# Shaping a nanobody against an HPt domain

The target is an HPt domain-containing protein from Gammaproteobacteria.

Target sequence: MRTFDLTAALGDRANQPEISRLLVAQLMTSNNEDTRKLRRAQEREQTQELNELAHRLAGMASLIHAHAVERACHQLEIACGESSVRKLADAVDDLVTALGELQCELHDWMTMTAPQGTAKS

Starting nanobody, numbered sequentially along the chain: QVQLQESGGGLVQAGGSLRLSCAASGRTSGVKVRAWFRQTPGKEREFVAAIFLLTGNTLYADSVKGRLTISRGNAKNTVSLQMNVLKPDDTAVYYCAALDIDGGRVDLYWGQGTQVTVSS

This is the structural model for those sequences.
């Protein structure tokens, strides 16, 4: 069972594997970038940036029904409104972990659906 | 609302080169990926190449690696496909595409296509 749903984002177009692969590749690229931004904002104690990243990532997670990432984004937004450095760090760690798990699943999906090309098999 | 227009197709002998271009107009601010696909009669549209606009990273179908190169063009909102060492199997209608991710929706736009014919 996948923890994301491409039909939620693409509707009937999800049945076209080349279209789905473009979306997945874009998501993997942007999620890698956002993971780096999360760690950098954490290191620099930039709570406003962490909140903005969590909001954007929640939108992506909702688009593909990535519920674990969505929950982690919500918890980070809550932690950004609190005065606890420890709760904030824990929420960032949880979100990075959820993103890492999603990235593995997206990568596996890309591998299993790799272009068949004009293979001479 | 993105409009795409391909140009640069034509007839070329095997081993030759062509450069395709695709201009985008309209609301392009949400476009994250530009791509080329191709289609021969009786077959489904086949992925050729993509460029991811945030990073500049590229992705290619195995059948075209090393021969075709996608890049940003000289004009704003333009991408190009440099096609070298062309083979008769590359004969197809080439379509450019744009993947627009704007908030809560994903939209995919296509151009009208340009014919590439590679003769032996």
């Amino acid at each position: 069972m996948r923890t994301f749903d491409l039909t939620a984002a693409l509707g009937d177009r999800a049945n076209q594997p080349e279209i789905s692969r473009l979306l997945v590749a874009q998501l993997m690229t942007s999620n890698n970038e956002d993971t780096r931004k999360l760690r950098r904002a954490q290191e620099r104690e930039q709570t406003q940036e962490l909140n903005e990243l969590a909001h954007r990532l929640a939108g992506m997670a909702s688009l593909i029904h990535a519920h674990a990432v969505e929950r982690a984004c919500h918890q980070l937004e809550i932690a950004c409104g609190e005065s606890s450095v420890r709760k904030l760090a824990d929420a960032v760690d949880d979100l990075v972990t959820a993103l890492g798990e999603l990235q593995c699943e997206l990568h596996d999906w890309m591998t299993m659906t790799a272009p068949q090309g004009t293979a001479k098999s | 609302q993105v409009q795409l227009q391909e140009s640069g197709g034509g007839l070329v002998q095997a081993g030759g080169s062509l450069r395709l271009s695709c201009a985008a107009s309209g609301r392009t601010s949400g476009v994250k990926v530009r791509a080329w696909f191709r289609q021969t009669p009786g077959k489904e549209r086949e992925f050729v190449a993509a460029i991811f606009l945030l990073t500049g990273n590229t992705l290619y179908a195995d059948s075209v690696k090393g021969r075709l190169t996608i890049s940003r063009g000289n004009a704003k909102n333009t991408v190009s496909l440099q096609m070298n060492v062309l083979k008769p199997d590359d004969t197809a209608v080439y379509y450019c595409a744009a993947l627009d991710i704007d908030g809560g929706r994903v939209d995919l736009y296509w151009g009208q296509g340009t014919q590439v014919t590679v003769s032996s």

Every structure and binding effect described here is computed rather than measured.

## CDR3 and the target's helices

What does Gly103Asp, in the nanobody's CDR3 loop, do? Computed binding goes up, and the variant becomes the running best. Neither glycine nor aspartate holds a steady contact with the target. Elsewhere, binder Phe37 gains a contact with target Ile19, binder Phe47 a backbone hydrogen bond to target Glu18, and binder Leu54 a contact with target Glu33. Replacing a flexible glycine may help indirectly, by restricting the loop's shape.

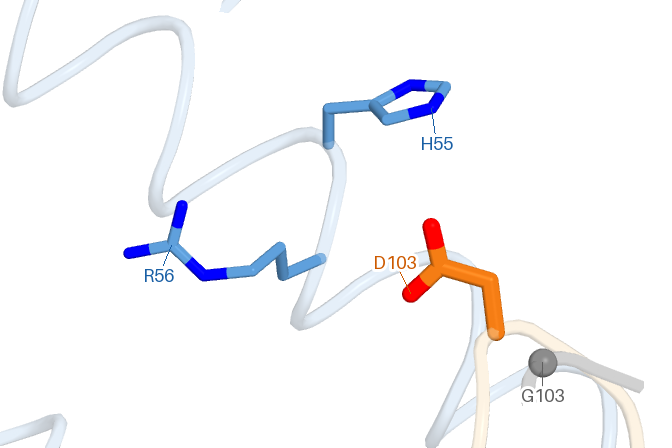
Gly103Asp near target His55 and Arg56, with the old residue in gray, the new one in orange and the target's residues in blue. Dashes in these pictures mark polar contacts in a single prediction; the discussion ignores those that don't recur across predictions.

How do the larger hydrophobic side chains of Val33Ile/Leu99Phe fare? The pair is predicted to be neutral and is not kept. In CDR1, Ile33 retains valine's contact with target Gln26 and adds target Leu22. In CDR3, Phe99 stays against target Leu22 but trades Leu23 for Ile19. Other contacts come and go, with binder Trp110 losing target Ile19, so the extra bulk seems to rearrange the packing without improving it.

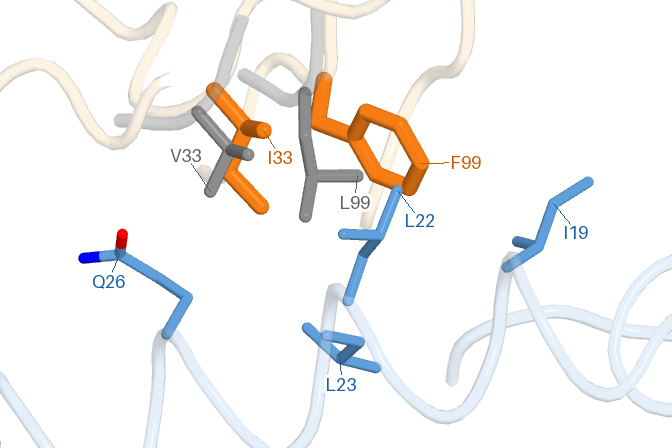
Val33Ile/Leu99Phe with target Ile19, Leu22, Leu23 and Gln26.

What about Gly104Lys/Leu108Val, both in CDR3? This variant outperforms the running best in silico, and both changes carry forward. Lys104, like the glycine before it, only grazes target Leu63. Val108 keeps leucine's contact with target Ile19 and adds target Arg13, whose long carbon stem can suit a nonpolar neighbor. Binder Asp103 now meets target Gly59, although some contacts with target Glu18, Leu23 and Leu63 are lost. Either change could be responsible for the gain.

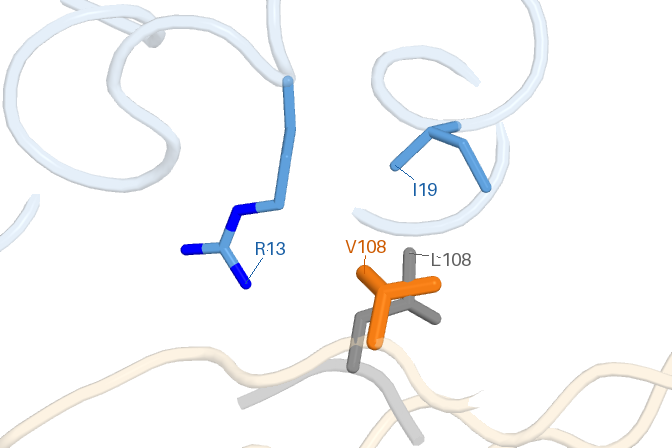
Leu108Val beside target Arg13 and Ile19.

## CDR1, CDR2 and the rim of the interface

What happens with Lys32Thr/Leu54His, in CDR1 and CDR2? Computed binding drops sharply, and the pair is discarded. In the running best, binder Lys32 lies against target Gln26 and binder Leu54 against target Glu33. The variant cannot be placed reliably on the target, so its contacts are unknown. Threonine may lack lysine's reach, but the histidine could equally be the cause.

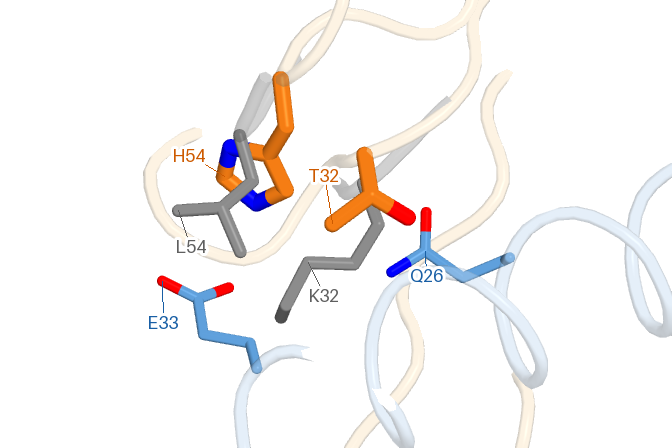
Lys32Thr/Leu54His with target Gln26 and Glu33.

How does the nanobody respond to Leu59Ile/Asp107Asn? The pair is predicted to be highly damaging and is dropped. Binder Leu59, in CDR2, only brushes target Leu22, and binder Asp107 only brushes target Arg13, yet no dependable complex emerges once they are replaced. Removing a negative charge near an arginine may matter, though such light contacts do not explain so large a loss.

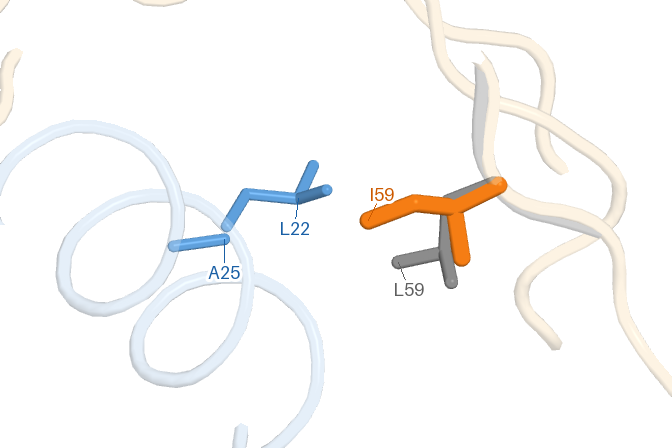
Leu59Ile, overlaid on the earlier design's pose, near target Leu22 and Ala25.

What if Lys104Glu/Arg105Ala reverses one positive charge in CDR3 and removes another? The variant underperforms badly in silico and is set aside. Both original residues just skim target Leu63, and the variant's position on the target is uncertain. Those contacts offer little explanation, but the swing in charge might alter the shape of a loop already rich in aspartates.

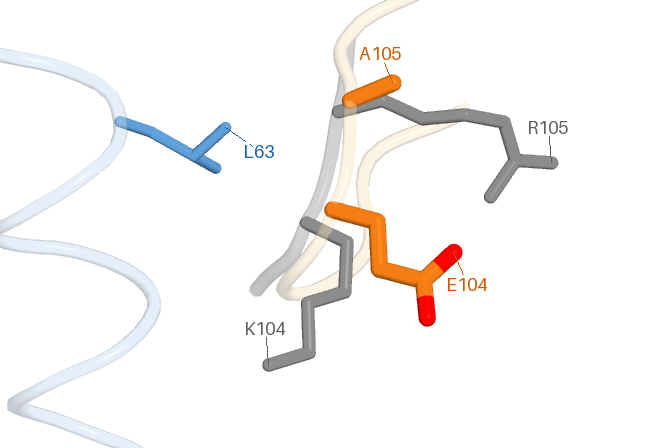
Lys104Glu/Arg105Ala near target Leu63.

## CDR2 and CDR3 across the helical face

Where does Leu54Ser/Leu99Pro lead? Computed binding falls steeply, so the running best stands. Ser54 hardly reaches target Thr29 and Glu33, whereas leucine rests against Glu33. Pro99 keeps target Leu22 and adds Leu23 and Gln26, while CDR1 gains backbone hydrogen bonds to that glutamine. However, binder Phe52, Val106 and Val108 lose their packing against target Gln26, Leu10 and Arg13, respectively. Proline may distort the base of CDR3, though its effect cannot be separated from serine's.

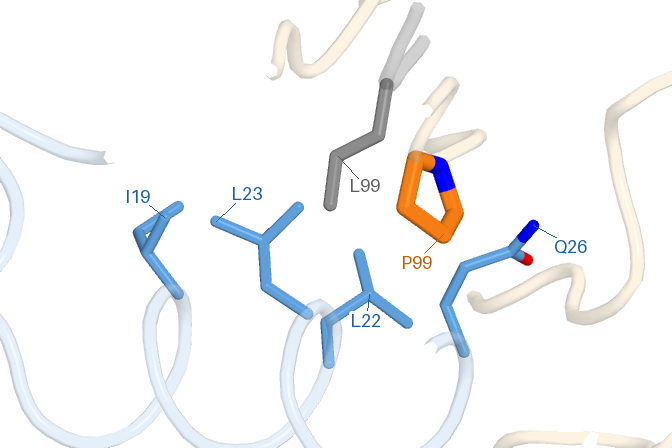
Leu99Pro among target Ile19, Leu22, Leu23 and Gln26.

What does Asp103Leu do on its own? It is predicted to be strongly deleterious, and aspartate stays. Binder Asp103 sits against target Gly59, while the leucine variant has no reliable placement. The two side chains branch similarly, which suggests that polarity or negative charge matters here, near target Arg56.

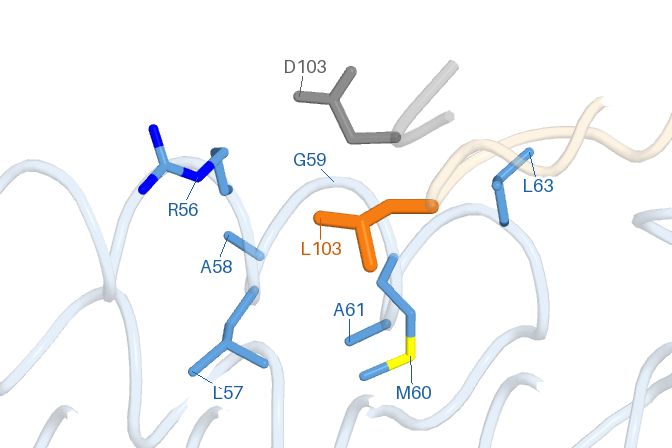
Asp103Leu, overlaid on the earlier design's pose, with target Arg56, Gly59, Met60 and Leu63.

How does Leu54Glu/Val106Ile compare? The pair is predicted to be advantageous and becomes the running best. Binder position 54 exchanges leucine's contact with target Glu33 for a hydrogen bond to target Gln26, whose amide is a natural partner for a carboxylate. Ile106 preserves valine's backbone hydrogen bond to target Arg13 and its contact with target Leu23, while trading target Leu10 for Leu63. Binder Leu99 also regains target Leu23. Both changes make chemical sense, but neither is tested alone.

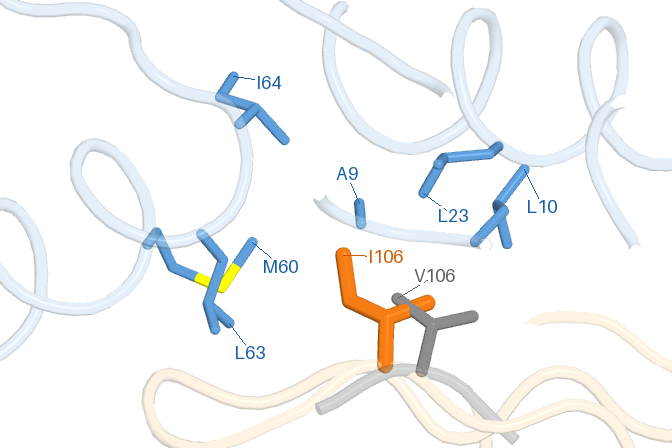
Val106Ile with target Leu10, Leu23, Met60, Leu63 and Ile64.

What comes of Phe52Ile/Asp103Lys? It underperforms by a wide margin in silico and is not kept. In the running best, Phe52 of CDR2 covers target Leu22, Ala25 and Gln26, and binder Asp103 now touches target Arg56 as well as Gly59. The variant yields no trustworthy complex. Losing the broad ring or placing a positive charge beside an arginine could each account for that.

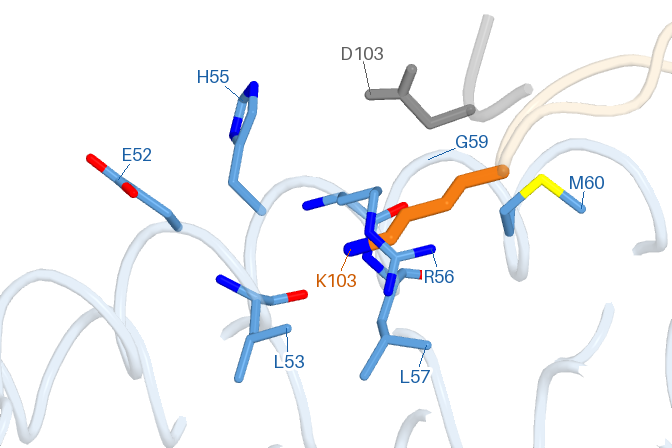
Asp103Lys, overlaid on the earlier design's pose, near target His55, Arg56, Gly59 and Met60.

What is the effect of Asp102Glu, which lengthens a CDR3 side chain by one carbon? Computed binding goes far down, and the change is rejected. Binder Asp102 lightly touches target Met60 and Leu63, whereas glutamate finds no lasting partner. The nanobody shifts, separating its Asp103 from target Gly59 and its Asp62 from target Thr118. Since the charge is unchanged, the shorter side chain may be supporting the loop's geometry.

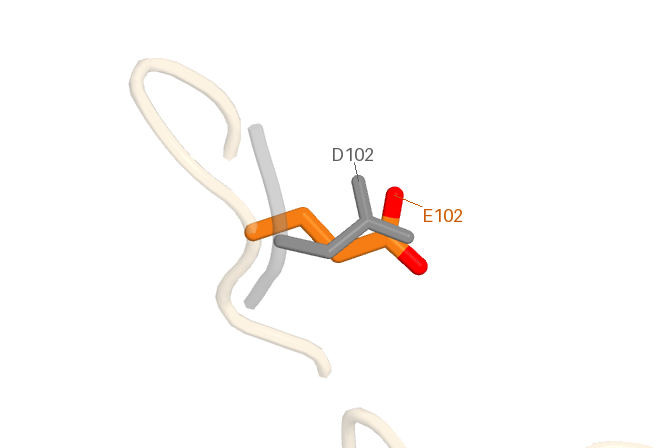
Asp102Glu, with the old binder overlaid on the new pose and no target residue close enough to draw.

## The patch around target Leu22

How does Phe52Leu fare, exchanging a ring for a branched chain? It is predicted to be very damaging, so phenylalanine remains. The ring spans target Leu22, Ala25 and Gln26, and with leucine the binding arrangement becomes uncertain. Hydrophobicity alone seems insufficient: this stretch of helix probably suits a large, flat side chain.

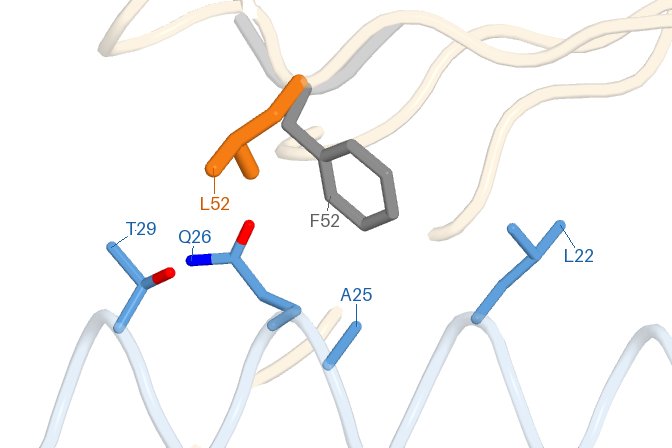
Phe52Leu, overlaid on the earlier design's pose, with target Leu22, Ala25, Gln26 and Thr29.

And Leu99Ala, at the base of CDR3? Computed binding declines heavily, and leucine is retained. Binder Leu99 contacts target Leu22 and Leu23, while the alanine variant cannot be positioned with confidence. A methyl group probably leaves this nonpolar patch underfilled. That reading fits the earlier pairs, in which the larger phenylalanine is tolerated and the compact proline accompanies a large loss.

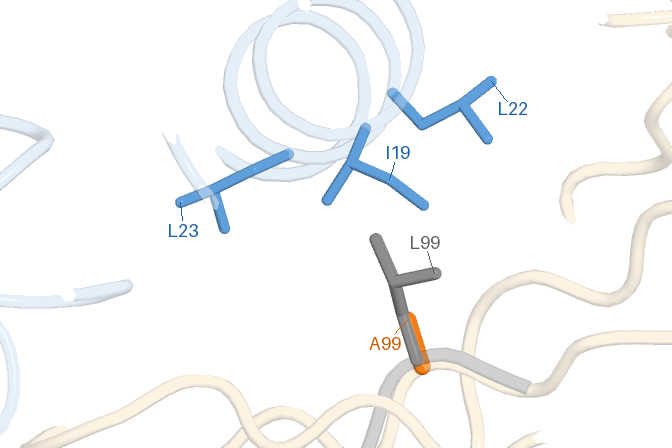
Leu99Ala, overlaid on the earlier design's pose, beside target Ile19, Leu22 and Leu23.

## CDR3 between target Arg13 and Arg56

What follows from Asp103Asn/Ile106Pro? The pair is predicted to be severely deleterious and is dropped, with no credible bound structure to inspect. Asparagine removes the negative charge beside target Arg56. Proline constrains the backbone and has no amide hydrogen, so it could disrupt isoleucine's backbone bond to target Arg13 along with its packing against target Leu23 and Leu63. Each change's share is unknown.

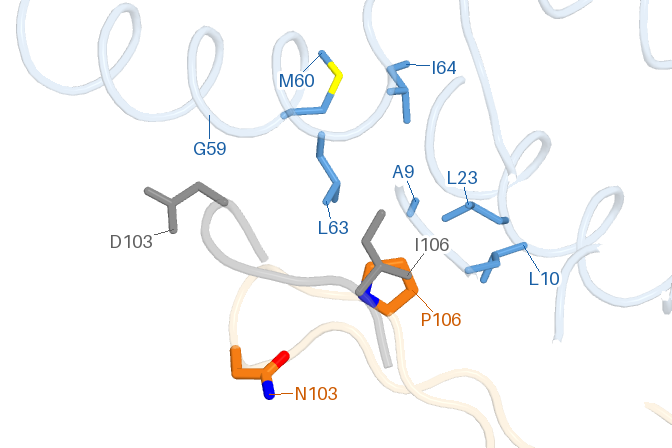
Asp103Asn/Ile106Pro with target Leu10, Leu23, Gly59, Met60 and Leu63.

What does Asp107His do? The variant greatly underperforms in silico, leaving the running best unchanged. Binder Asp107, once only a glancing neighbor of target Arg13, by now forms a salt bridge with it. Histidine cannot supply the negative charge, which is a plausible reason the variant has no dependable placement.

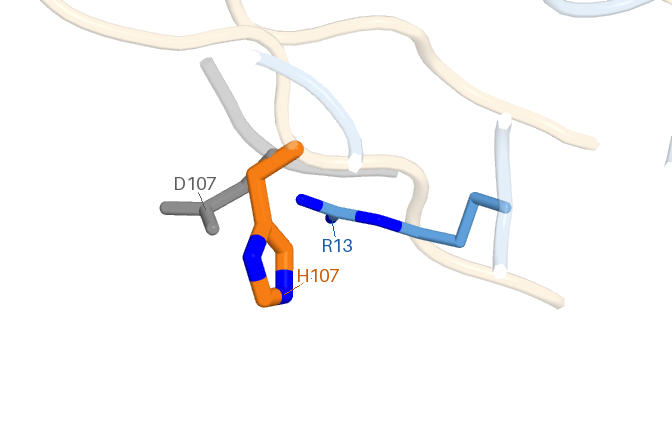
Asp107His, overlaid on the earlier design's pose, next to target Arg13.

How do the neutral polar side chains of Asp103Thr/Ile106Asn perform? Computed binding goes down a long way, and neither change is kept. The variant's contacts cannot be read reliably. Threonine removes the carboxylate near target Arg56 and Gly59, while asparagine puts an amide where isoleucine meets target Leu23 and Leu63. Either could be costly.

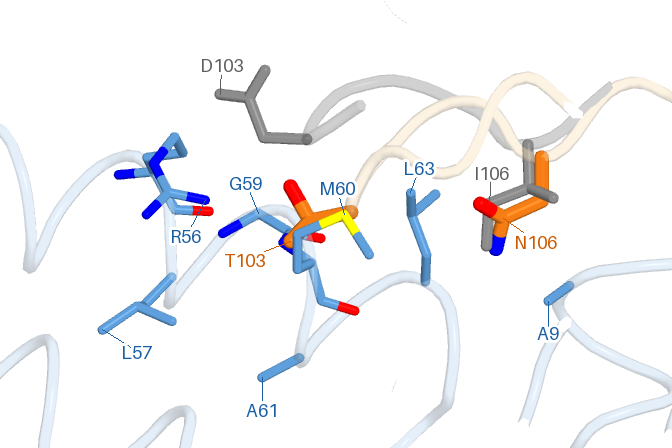
Asp103Thr/Ile106Asn, overlaid on the earlier design's pose, with target Ala9, Arg56, Gly59, Met60 and Leu63.

## The interface as a whole

The best design overall carries Leu54Glu/Gly103Asp/Gly104Lys/Val106Ile/Leu108Val. It far outperforms the starting nanobody in silico, although confidence in its predicted interface is only moderate.

Final sequence: QVQLQESGGGLVQAGGSLRLSCAASGRTSGVKVRAWFRQTPGKEREFVAAIFLETGNTLYADSVKGRLTISRGNAKNTVSLQMNVLKPDDTAVYYCAALDIDDKRIDVYWGQGTQVTVSS

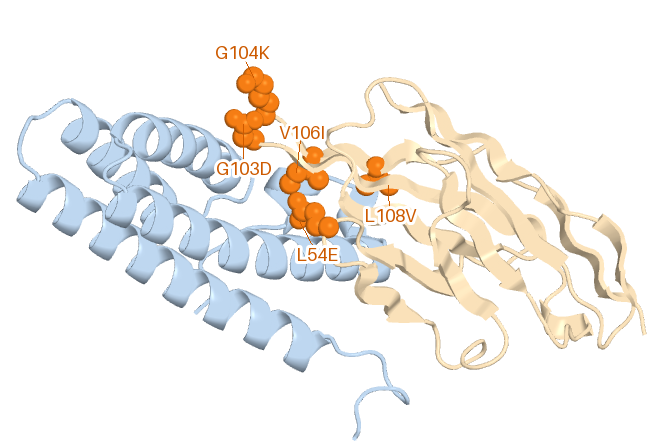
The whole final complex, with the target in pale blue, the binder in pale orange and the side chains that differ from the start as orange spheres.

The predictions favor a hydrophobic center over target Ile19, Leu22 and Leu23. On the binder, that means an aromatic ring at position 52 and a sizable nonpolar side chain at 99, supported by Val33, Ile101 and the framework residues Phe37, Phe47 and Trp110. Branched nonpolar residues at 106 and 108 extend this surface, though the evidence for them comes from paired changes.

Around that center, the predictions favor well-placed acids on the binder: Asp103 beside target Arg56, Asp107 paired with target Arg13 and, less certainly, Glu54 hydrogen-bonded to target Gln26. They also prefer aspartate to glutamate at binder position 102. They argue against shrinking binder residues 52 or 99 and against removing the charge at 103 or 107. More tentatively, they disfavor proline at 99 or 106 and the loss of the positive pair at 104 and 105.